The target is a DUF4595 domain-containing protein from Flavobacteriaceae, possibly a single domain of it: MQNNLILLLLVTVIFSCSNSESNENDNQPKLIMVTELITQNGELTDFGPESNVTYQYNSNNFVSVLTASGGYIKEFTYNSNNQVISETYNNENGVSYTINYMYENGLITMETYEDDSYIEFVYTNNLVSQMLFNYPNNPQNNSSISLTYDANANIKTLIDDATSEIFESYDYDNMINPFSLLFPSSYNKIKRISNNNMTYREDCNRITVYDYNNQNLPMSSTYNDCGGFTKERVYFYE

The starting design is a 79-residue minibinder: MIREVYIKLKDGREYYVIIDDEMYDSPALVLVAVWDVDENGNPTLPAIFRSLNYSDLEEIIKDVLNMLGVDEDEVLEIT

Folding the sequences together gives this model.
């Protein structure tokens, strides 16, 4: 009787793990473009009248190409397990860089750069609890931060490990963040992409206000930034 | 948001900088890529790092200079 219960639990867990991820993304609208308008003290600025980012998806409904105003392109490479293994930036000036991602047990443990610098990710309960910044060519710049989370697994605080001081904190709504749907969970974890929409950031006391559609996704948002800047976004879905 | 910045030093050294906040609306850190510029004005091998200062361009530039081992008084121009 005890062995039958243990066997049933193991079979249930195995089936649950093998099938869950891609179907949920297939049922959500896809974010295809975000526009941003920047003003300073109520006036348009030279920093960027309207700008935009567009997203192109692969056949597994993950972003493969990001194109930004100004001729900036990011391309994402996936392995056969739908994990992001690299991303490459290119611009119109022929400048490029590539970031590579290394995995252990389905989690990204390292983000590496062309100059041999890298980030190591330490996990607690499958969430990034610490980031270690390593600069082999400038090791005096090595540093680390620690991360805490709210009940919905959004980042709550960032802590400077050298001082033990909190240097950032955030609040969120309870609606789905459309940026969390662009990439696999493993990528979101190390890129600090929250599950919910950020409404407050302690730096500059930044407050973001959202207008939501009838599917509870942002249609637009407005936030104030340092220096009297205001940023207005419009979100486009397909 | 992606920004381009050029830093020119008083001694003639030049750097091309890309600052990428990755636009995922969960900012904590920005990616910074810095290239030396050769004598023809072409970028060379990049140095890549993460800045803890993601909304204040002046503070991001200070992090760039620190990573390059450059004092602020060596800077001629930032554009």
């Amino acid at each position: 009787m005890q062995n039958n219960l243990i066997l049933l639990l193991l079979v249930t867990v195995i089936f649950s793990c093998s099938n869950s991820e891609s179907n949920e993304n297939d049922n959500q609208p896809k974010l295809i473009m975000v526009t941003e308008l920047i003003t300073q003290n109520g006036e348009l600025t030279d920093f960027g009248p309207e700008s935009n980012v567009t997203y192109q998806y692969n056949s597994n409904n993950f972003v493969s190409v990001l194109t930004a105003s100004g001729g900036y392109i990011k391309e994402f490479t996936y392995n056969s397990n739908n994990q992001v293994i690299s991303e490459t930036y290119n611009n119109e000036n022929g400048v490029s860089y590539t970031i590579n991602y290394m995995y252990e047990n389905g989690l990204i443990t390292m983000e590496t750069y062309e100059d041999d610098s890298y980030i190591e990710f330490v996990y607690t309960n499958n969430l990034v609890s610490q980031m270690l910044f390593n600069y082999p060519n400038n090791p005096q710049n090595n540093s680390s931060i620690s991360l805490t989370y709210d009940a919905n697994a959004n980042i709550k605080t960032l802590i400077d490990d050298a001082t033990s001081e909190i240097f950032e904190s955030y609040d969120y709504d309870n609606m789905i963040n459309p940026f969390s749907l662009l990439f696999p969970s493993s990528y979101n974890k190390i890129k600090r992409i929250s599950n919910n929409n950020m409404t407050y950031r302690e730096d500059c006391n930044r407050i973001t206000v959202y207008d939501y559609n009838n599917q509870n996704l942002p249609m637009s948002s407005t936030y104030n930034d340092c220096g009297g800047f205001t940023k207005e976004r419009v979100y486009f879905y397909e | 948001m992606i920004r381009e910045v050029y830093i020119k030093l008083k001694d003639g050294r030049e750097y091309y900088v890309i600052i990428d906040d990755e636009m995922y609306d969960s900012p904590a850190l920005v990616l910074v890529a810095v290239w030396d510029v050769d004598e023809n004005g072409n970028p060379t091998l990049p140095a890549i790092f993460r800045s803890l200062n993601y909304s204040d361009l002046e503070e991001i530039i200070k992090d760039v200079l620190n990573m390059l081992g450059v004092d602020e008084d060596e800077v001629l121009e930032i554009t």

The site spans target strands and loops. Binder strands lie against the target's Y72, Y89, V95, Y97 and Y113, while the binder loop from E22 to L29 meets a mix of nonpolar target residues (F179, I193, M198) and basic ones (K191, R192, R233). Every structure here is predicted, and every binding outcome is inferred from those structures without any measurement.

What does P43V do in a binder loop? Predicted affinity stays about the same. Valine rests on target V95 just as proline does, so either small nonpolar side chain seems to serve. The starting design is retained.

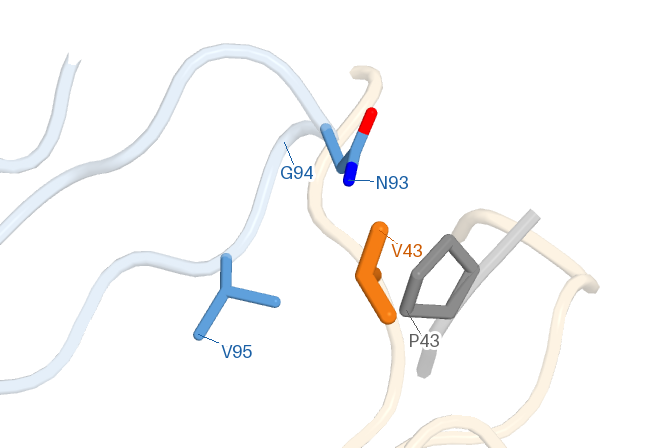
P43V beside target N93 and V95, with the old side chain gray, the new one orange and target residues blue. These views use one predicted model apiece and draw its polar contacts as dashes; the discussion ignores those that don't recur across predictions.

How does the loop edit S26F fare? It makes little difference to predicted affinity and is set aside. Serine only grazes the target, whereas phenylalanine lies against target M198, R201, T208 and Y223. The added packing brings no evident benefit.

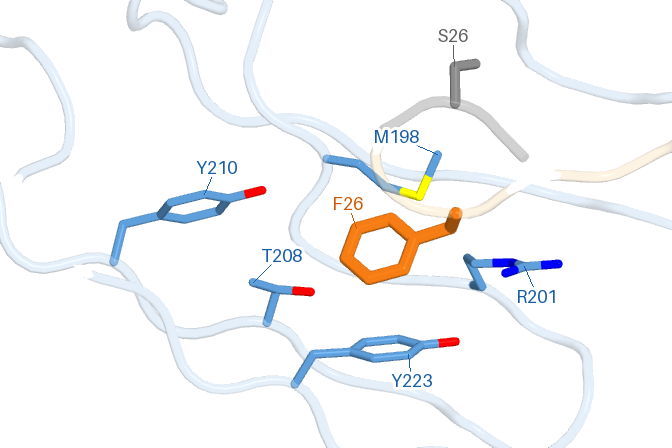
S26F with target M198, R201, T208 and Y223, the old binder laid onto the new pose.

What follows from L52K, in the binder's fourth strand? Predicted affinity is higher, making this variant the best design so far. Leucine brushes target I145 and F167, and lysine has no steady partner. The benefit may be indirect: binder Y24 and D25 gain hydrogen bonds to target N177 and Y235, and binder F49 meets target Y97, although some other contacts disappear.

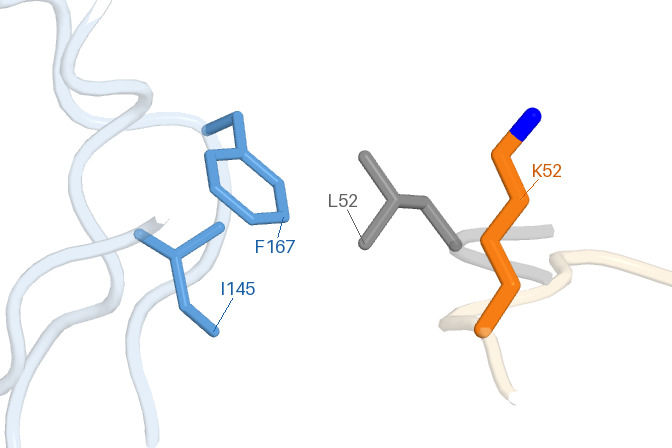
L52K near target I145 and F167.

And reversing a charge on that strand with R50D? This lowers predicted affinity, so arginine stays. Its packing against target Y135 gives way to aspartate against target F133. Binder N53, Y54 and S55 also lose their hold on target F167, R201 and D203, which may account for the drop.

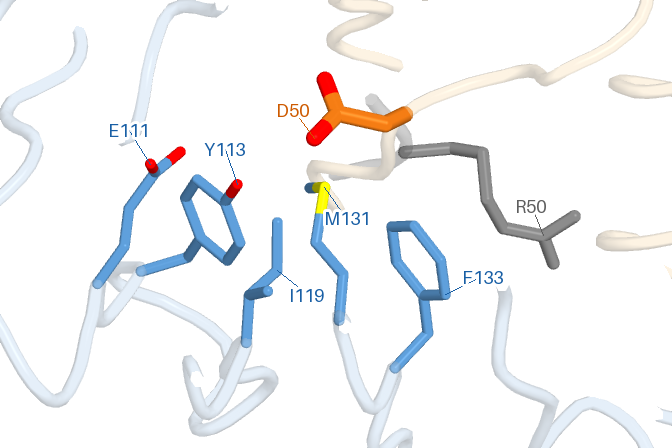
R50D with target E111, Y113 and F133, the old binder laid onto the new pose.

What happens when D25S removes a loop charge? Predicted affinity is lower, and the edit is dropped. Aspartate forms a salt bridge with target R233, hydrogen-bonds to target Y235 and touches target F179. The shorter, neutral serine hardly reaches the target, suggesting that the carboxylate matters.

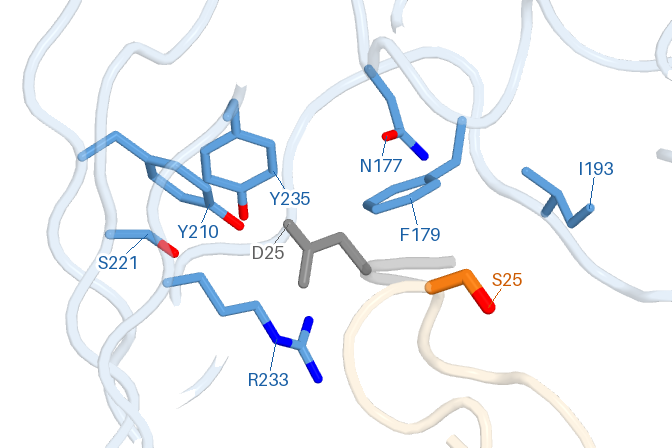
D25S among target F179, R233 and Y235.

Does E22Y, in the same loop, change anything? Predicted affinity is essentially unchanged, and glutamate remains. It has no stable contact in the best design so far, while tyrosine hydrogen-bonds to target K191. A new hydrogen bond need not bring a net gain.

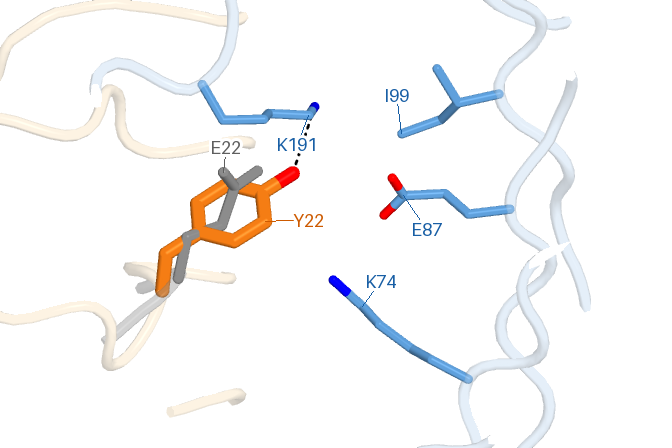
E22Y near target K74, E87 and K191.

What about I18W, on the binder's second strand? The variant has far lower predicted affinity. Tryptophan keeps isoleucine's partners, target Y89 and Y97, and adds target N91, V95 and S96, while binder F49 loses target E114. The bulky ring may be hard to accommodate, but the contacts do not explain so large a drop.

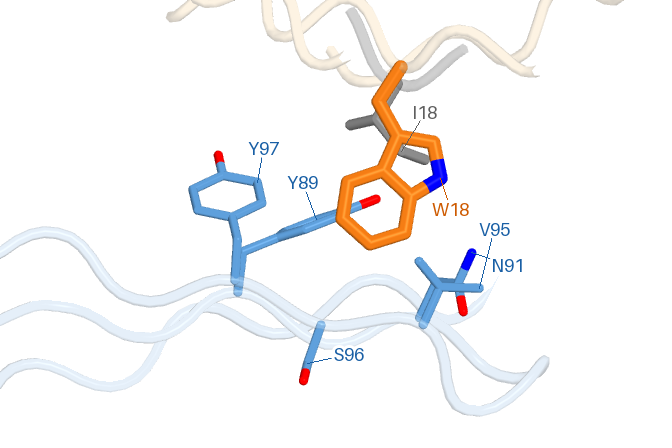
I18W against target Y89, N91, V95 and Y97.

Where does the loop edit M23D lead? To higher predicted affinity, so it joins L52K in the best design so far. Methionine lies against target V34 and R233, whereas aspartate forms a salt bridge with that arginine. Binder E22 now pairs with it too, and binder E4 regains a hydrogen bond to target N93. An acidic side chain plausibly suits this basic spot better than a nonpolar one.

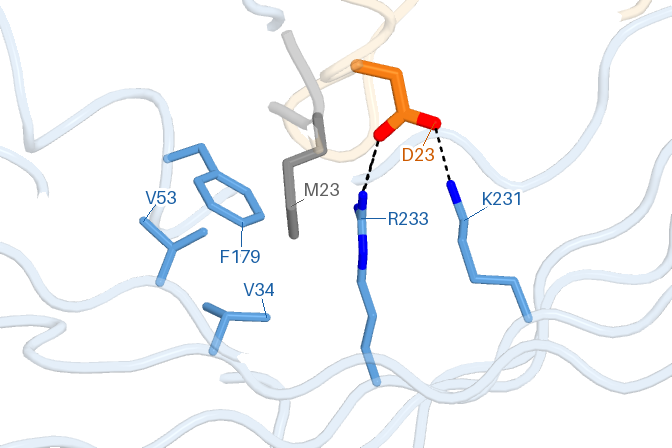
M23D beside target V34, K231 and R233.

How does the binder's helix take M67F? Predicted affinity comes out lower. Methionine has no steady contact here, and phenylalanine reaches target Y135 and N141. Elsewhere, binder E22 trades target R233 for K191 and R192, and binder P27 loses its backbone hydrogen bond to target R192. These shifts may outweigh the new packing.

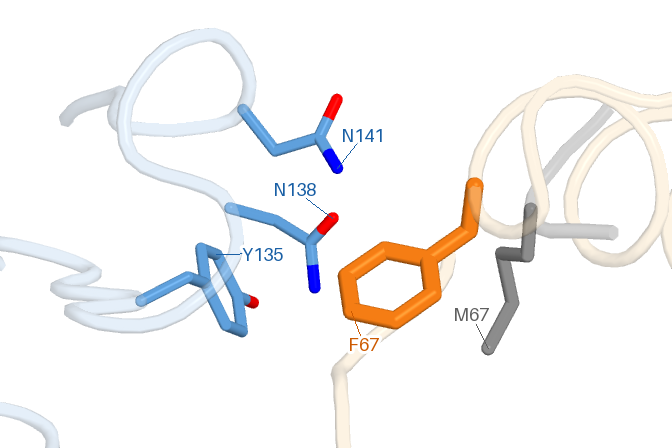
M67F with target Y135 and N141.

What does D25S do with D23 now in the binder? Predicted affinity is far lower. D25 packs against target F179 and Y210, pairs with target R233, and hydrogen-bonds to target Y235 and, backbone to backbone, to target M198. Serine holds none of these, so the nearby acid apparently cannot stand in for D25.

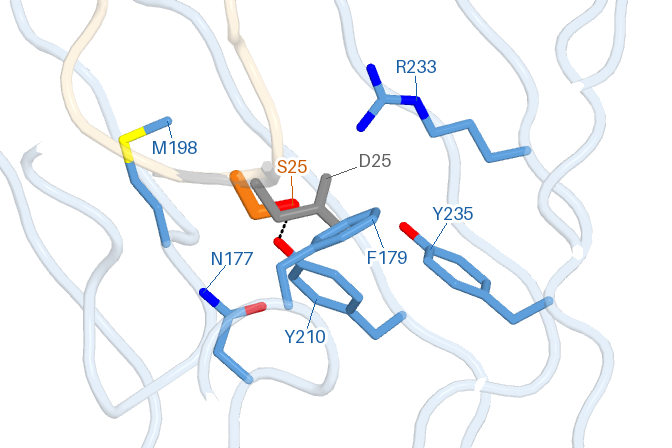
D25S among target F179, M198, Y210, R233 and Y235.

What comes of P27L, further along that loop? A large fall in predicted affinity. Proline nestles among target I155, Y170, Y172 and M198, with a backbone hydrogen bond to target R192. Leucine keeps that bond and adds one to target Y170, but loses Y172 and M198. Proline's compact ring may both fit the site and fix the loop's shape.

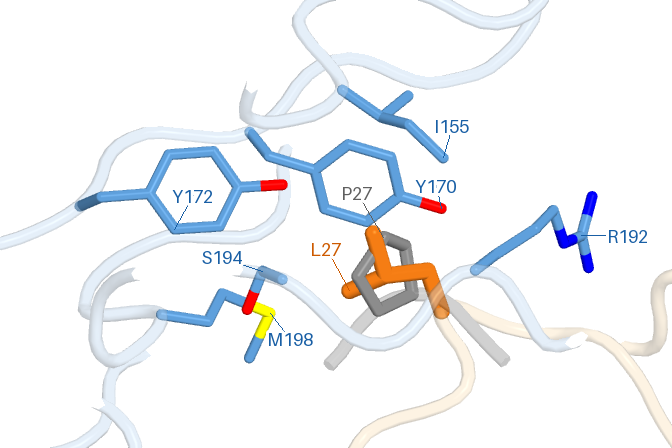
P27L among target I155, Y170, Y172 and M198.

And Y54R, in the loop before the binder's helix? Here predicted affinity is lower. The tyrosine's backbone hydrogen-bonds to target R201, which the new arginine only skims. Repulsion between the two positive charges could contribute.

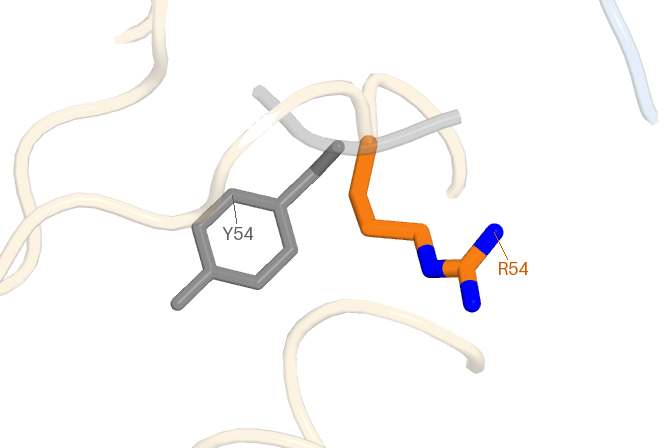
Y54R, with no target residue close enough to be drawn.

What if P27Y puts an aromatic ring in the proline's place? Predicted affinity drops sharply. All of proline's contacts vanish, and tyrosine makes only a backbone hydrogen bond to target R201. The larger side chain probably cannot occupy the same seat.

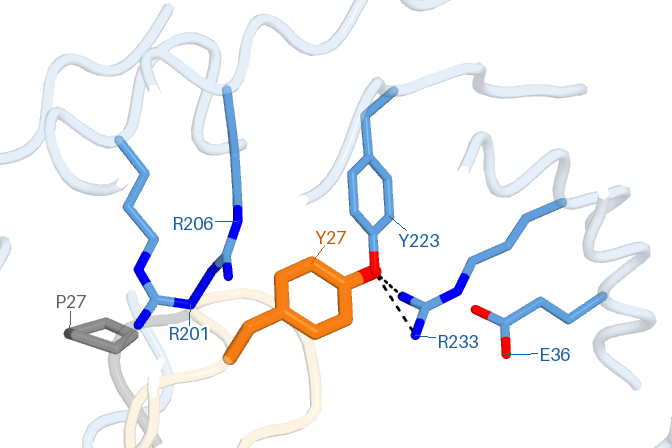
P27Y with target R201, R206 and Y223, the old binder laid onto the new pose.

How does A47H, just before the binder's fourth strand, turn out? It gives lower predicted affinity. Both alanine and histidine make only glancing contact with target D115, so nothing local explains the result. Farther away, binder M1 and E4 lose contact with target N52 and N93.

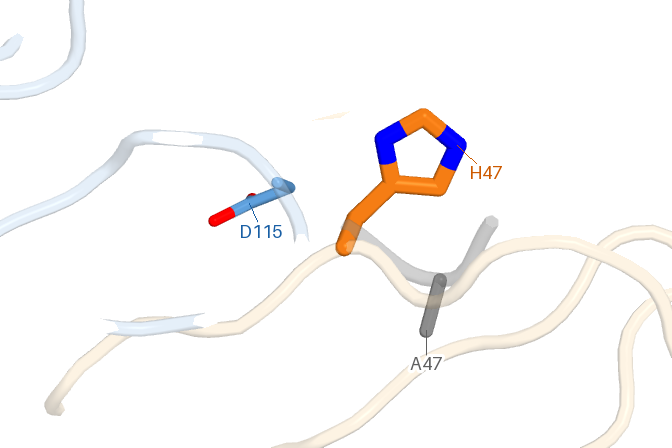
A47H near target D115.

What is the effect of the loop edit S26I? Predicted affinity is much lower. In the best design so far, serine hydrogen-bonds to target N177 and S194. Isoleucine leans on target R192, I193 and S194 but has no hydroxyl, and binder D25 loses its backbone bond to target M198. Packing seems a poor substitute for these polar links, though S26F was tolerated in the starting design, which lacked them.

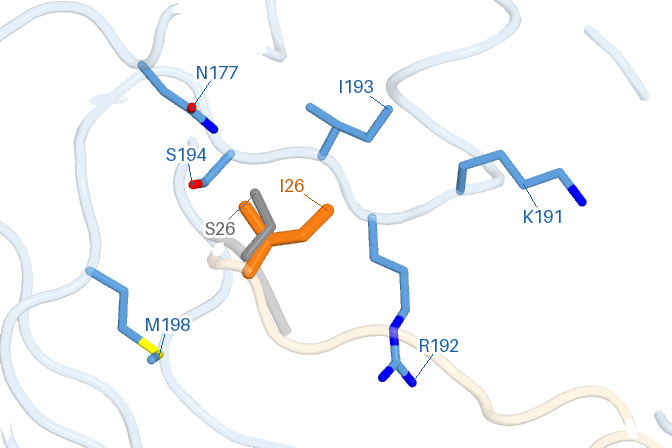
S26I beside target N177, I193 and S194.

How about F49Q, on the binder's fourth strand? It leaves predicted affinity far lower. Phenylalanine sits against target Y97, Y113, E114 and D115, with a backbone hydrogen bond to the last. Glutamine touches target Y135 instead. Losing the aromatic packing against the tyrosine patch is a likely cause.

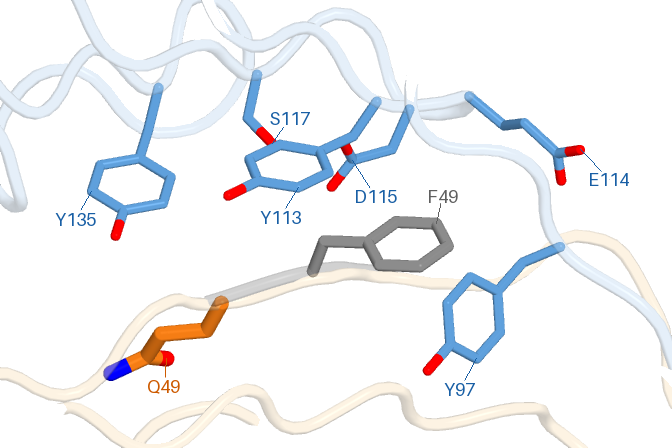
F49Q with target Y97, Y113, D115 and Y135.

What does a charge at the proline's position, P27E, bring? Much lower predicted affinity. Glutamate touches target Y170 and makes backbone hydrogen bonds to it and target R192, but gives up target I155, Y172 and M198. Aliphatic, aromatic and acidic replacements all cost heavily, which points to proline's shape and rigidity.

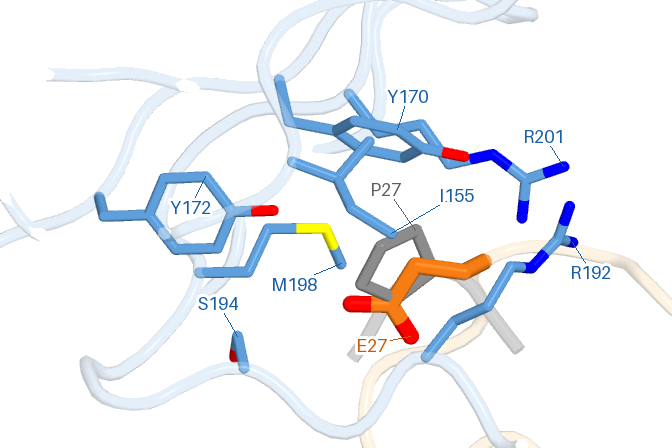
P27E among target I155, Y170, Y172 and R192.

The best design overall carries L52K and M23D, with a confidently modelled interface and far higher predicted affinity than the start. Its sequence is: MIREVYIKLKDGREYYVIIDDEDYDSPALVLVAVWDVDENGNPTLPAIFRSKNYSDLEEIIKDVLNMLGVDEDEVLEIT

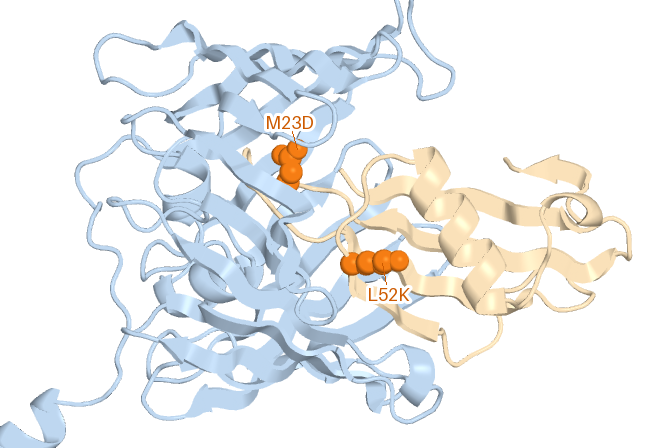
The whole final complex, with the target pale blue, the binder pale orange and the side chains that differ from the start as orange spheres.

What, then, does this target want from a binder? The predictions favor a closely fitted acidic loop. It has aspartates at 23 and 25 facing target R233, a hydrogen-bonding serine at 26, and proline at 27 against target I155, Y170, Y172 and M198. Binder Y24 also packs against target F179, F183 and I193, though no variant tests it.

On the binder's strands, they favor a modest nonpolar side chain at 18 and an aromatic one at 49, both meeting the patch around target Y97. They also prefer lysine to leucine at 52, despite its lack of a steady partner, and favor keeping binder A47, R50, Y54 and M67 over the replacements tried.

The edits to avoid most, by predicted affinity, are removing the acid at 25, replacing the proline at 27, putting isoleucine at 26 or tryptophan at 18, and trading the ring at 49 for glutamine. Larger side chains that add contacts do not reliably raise predicted affinity against this target.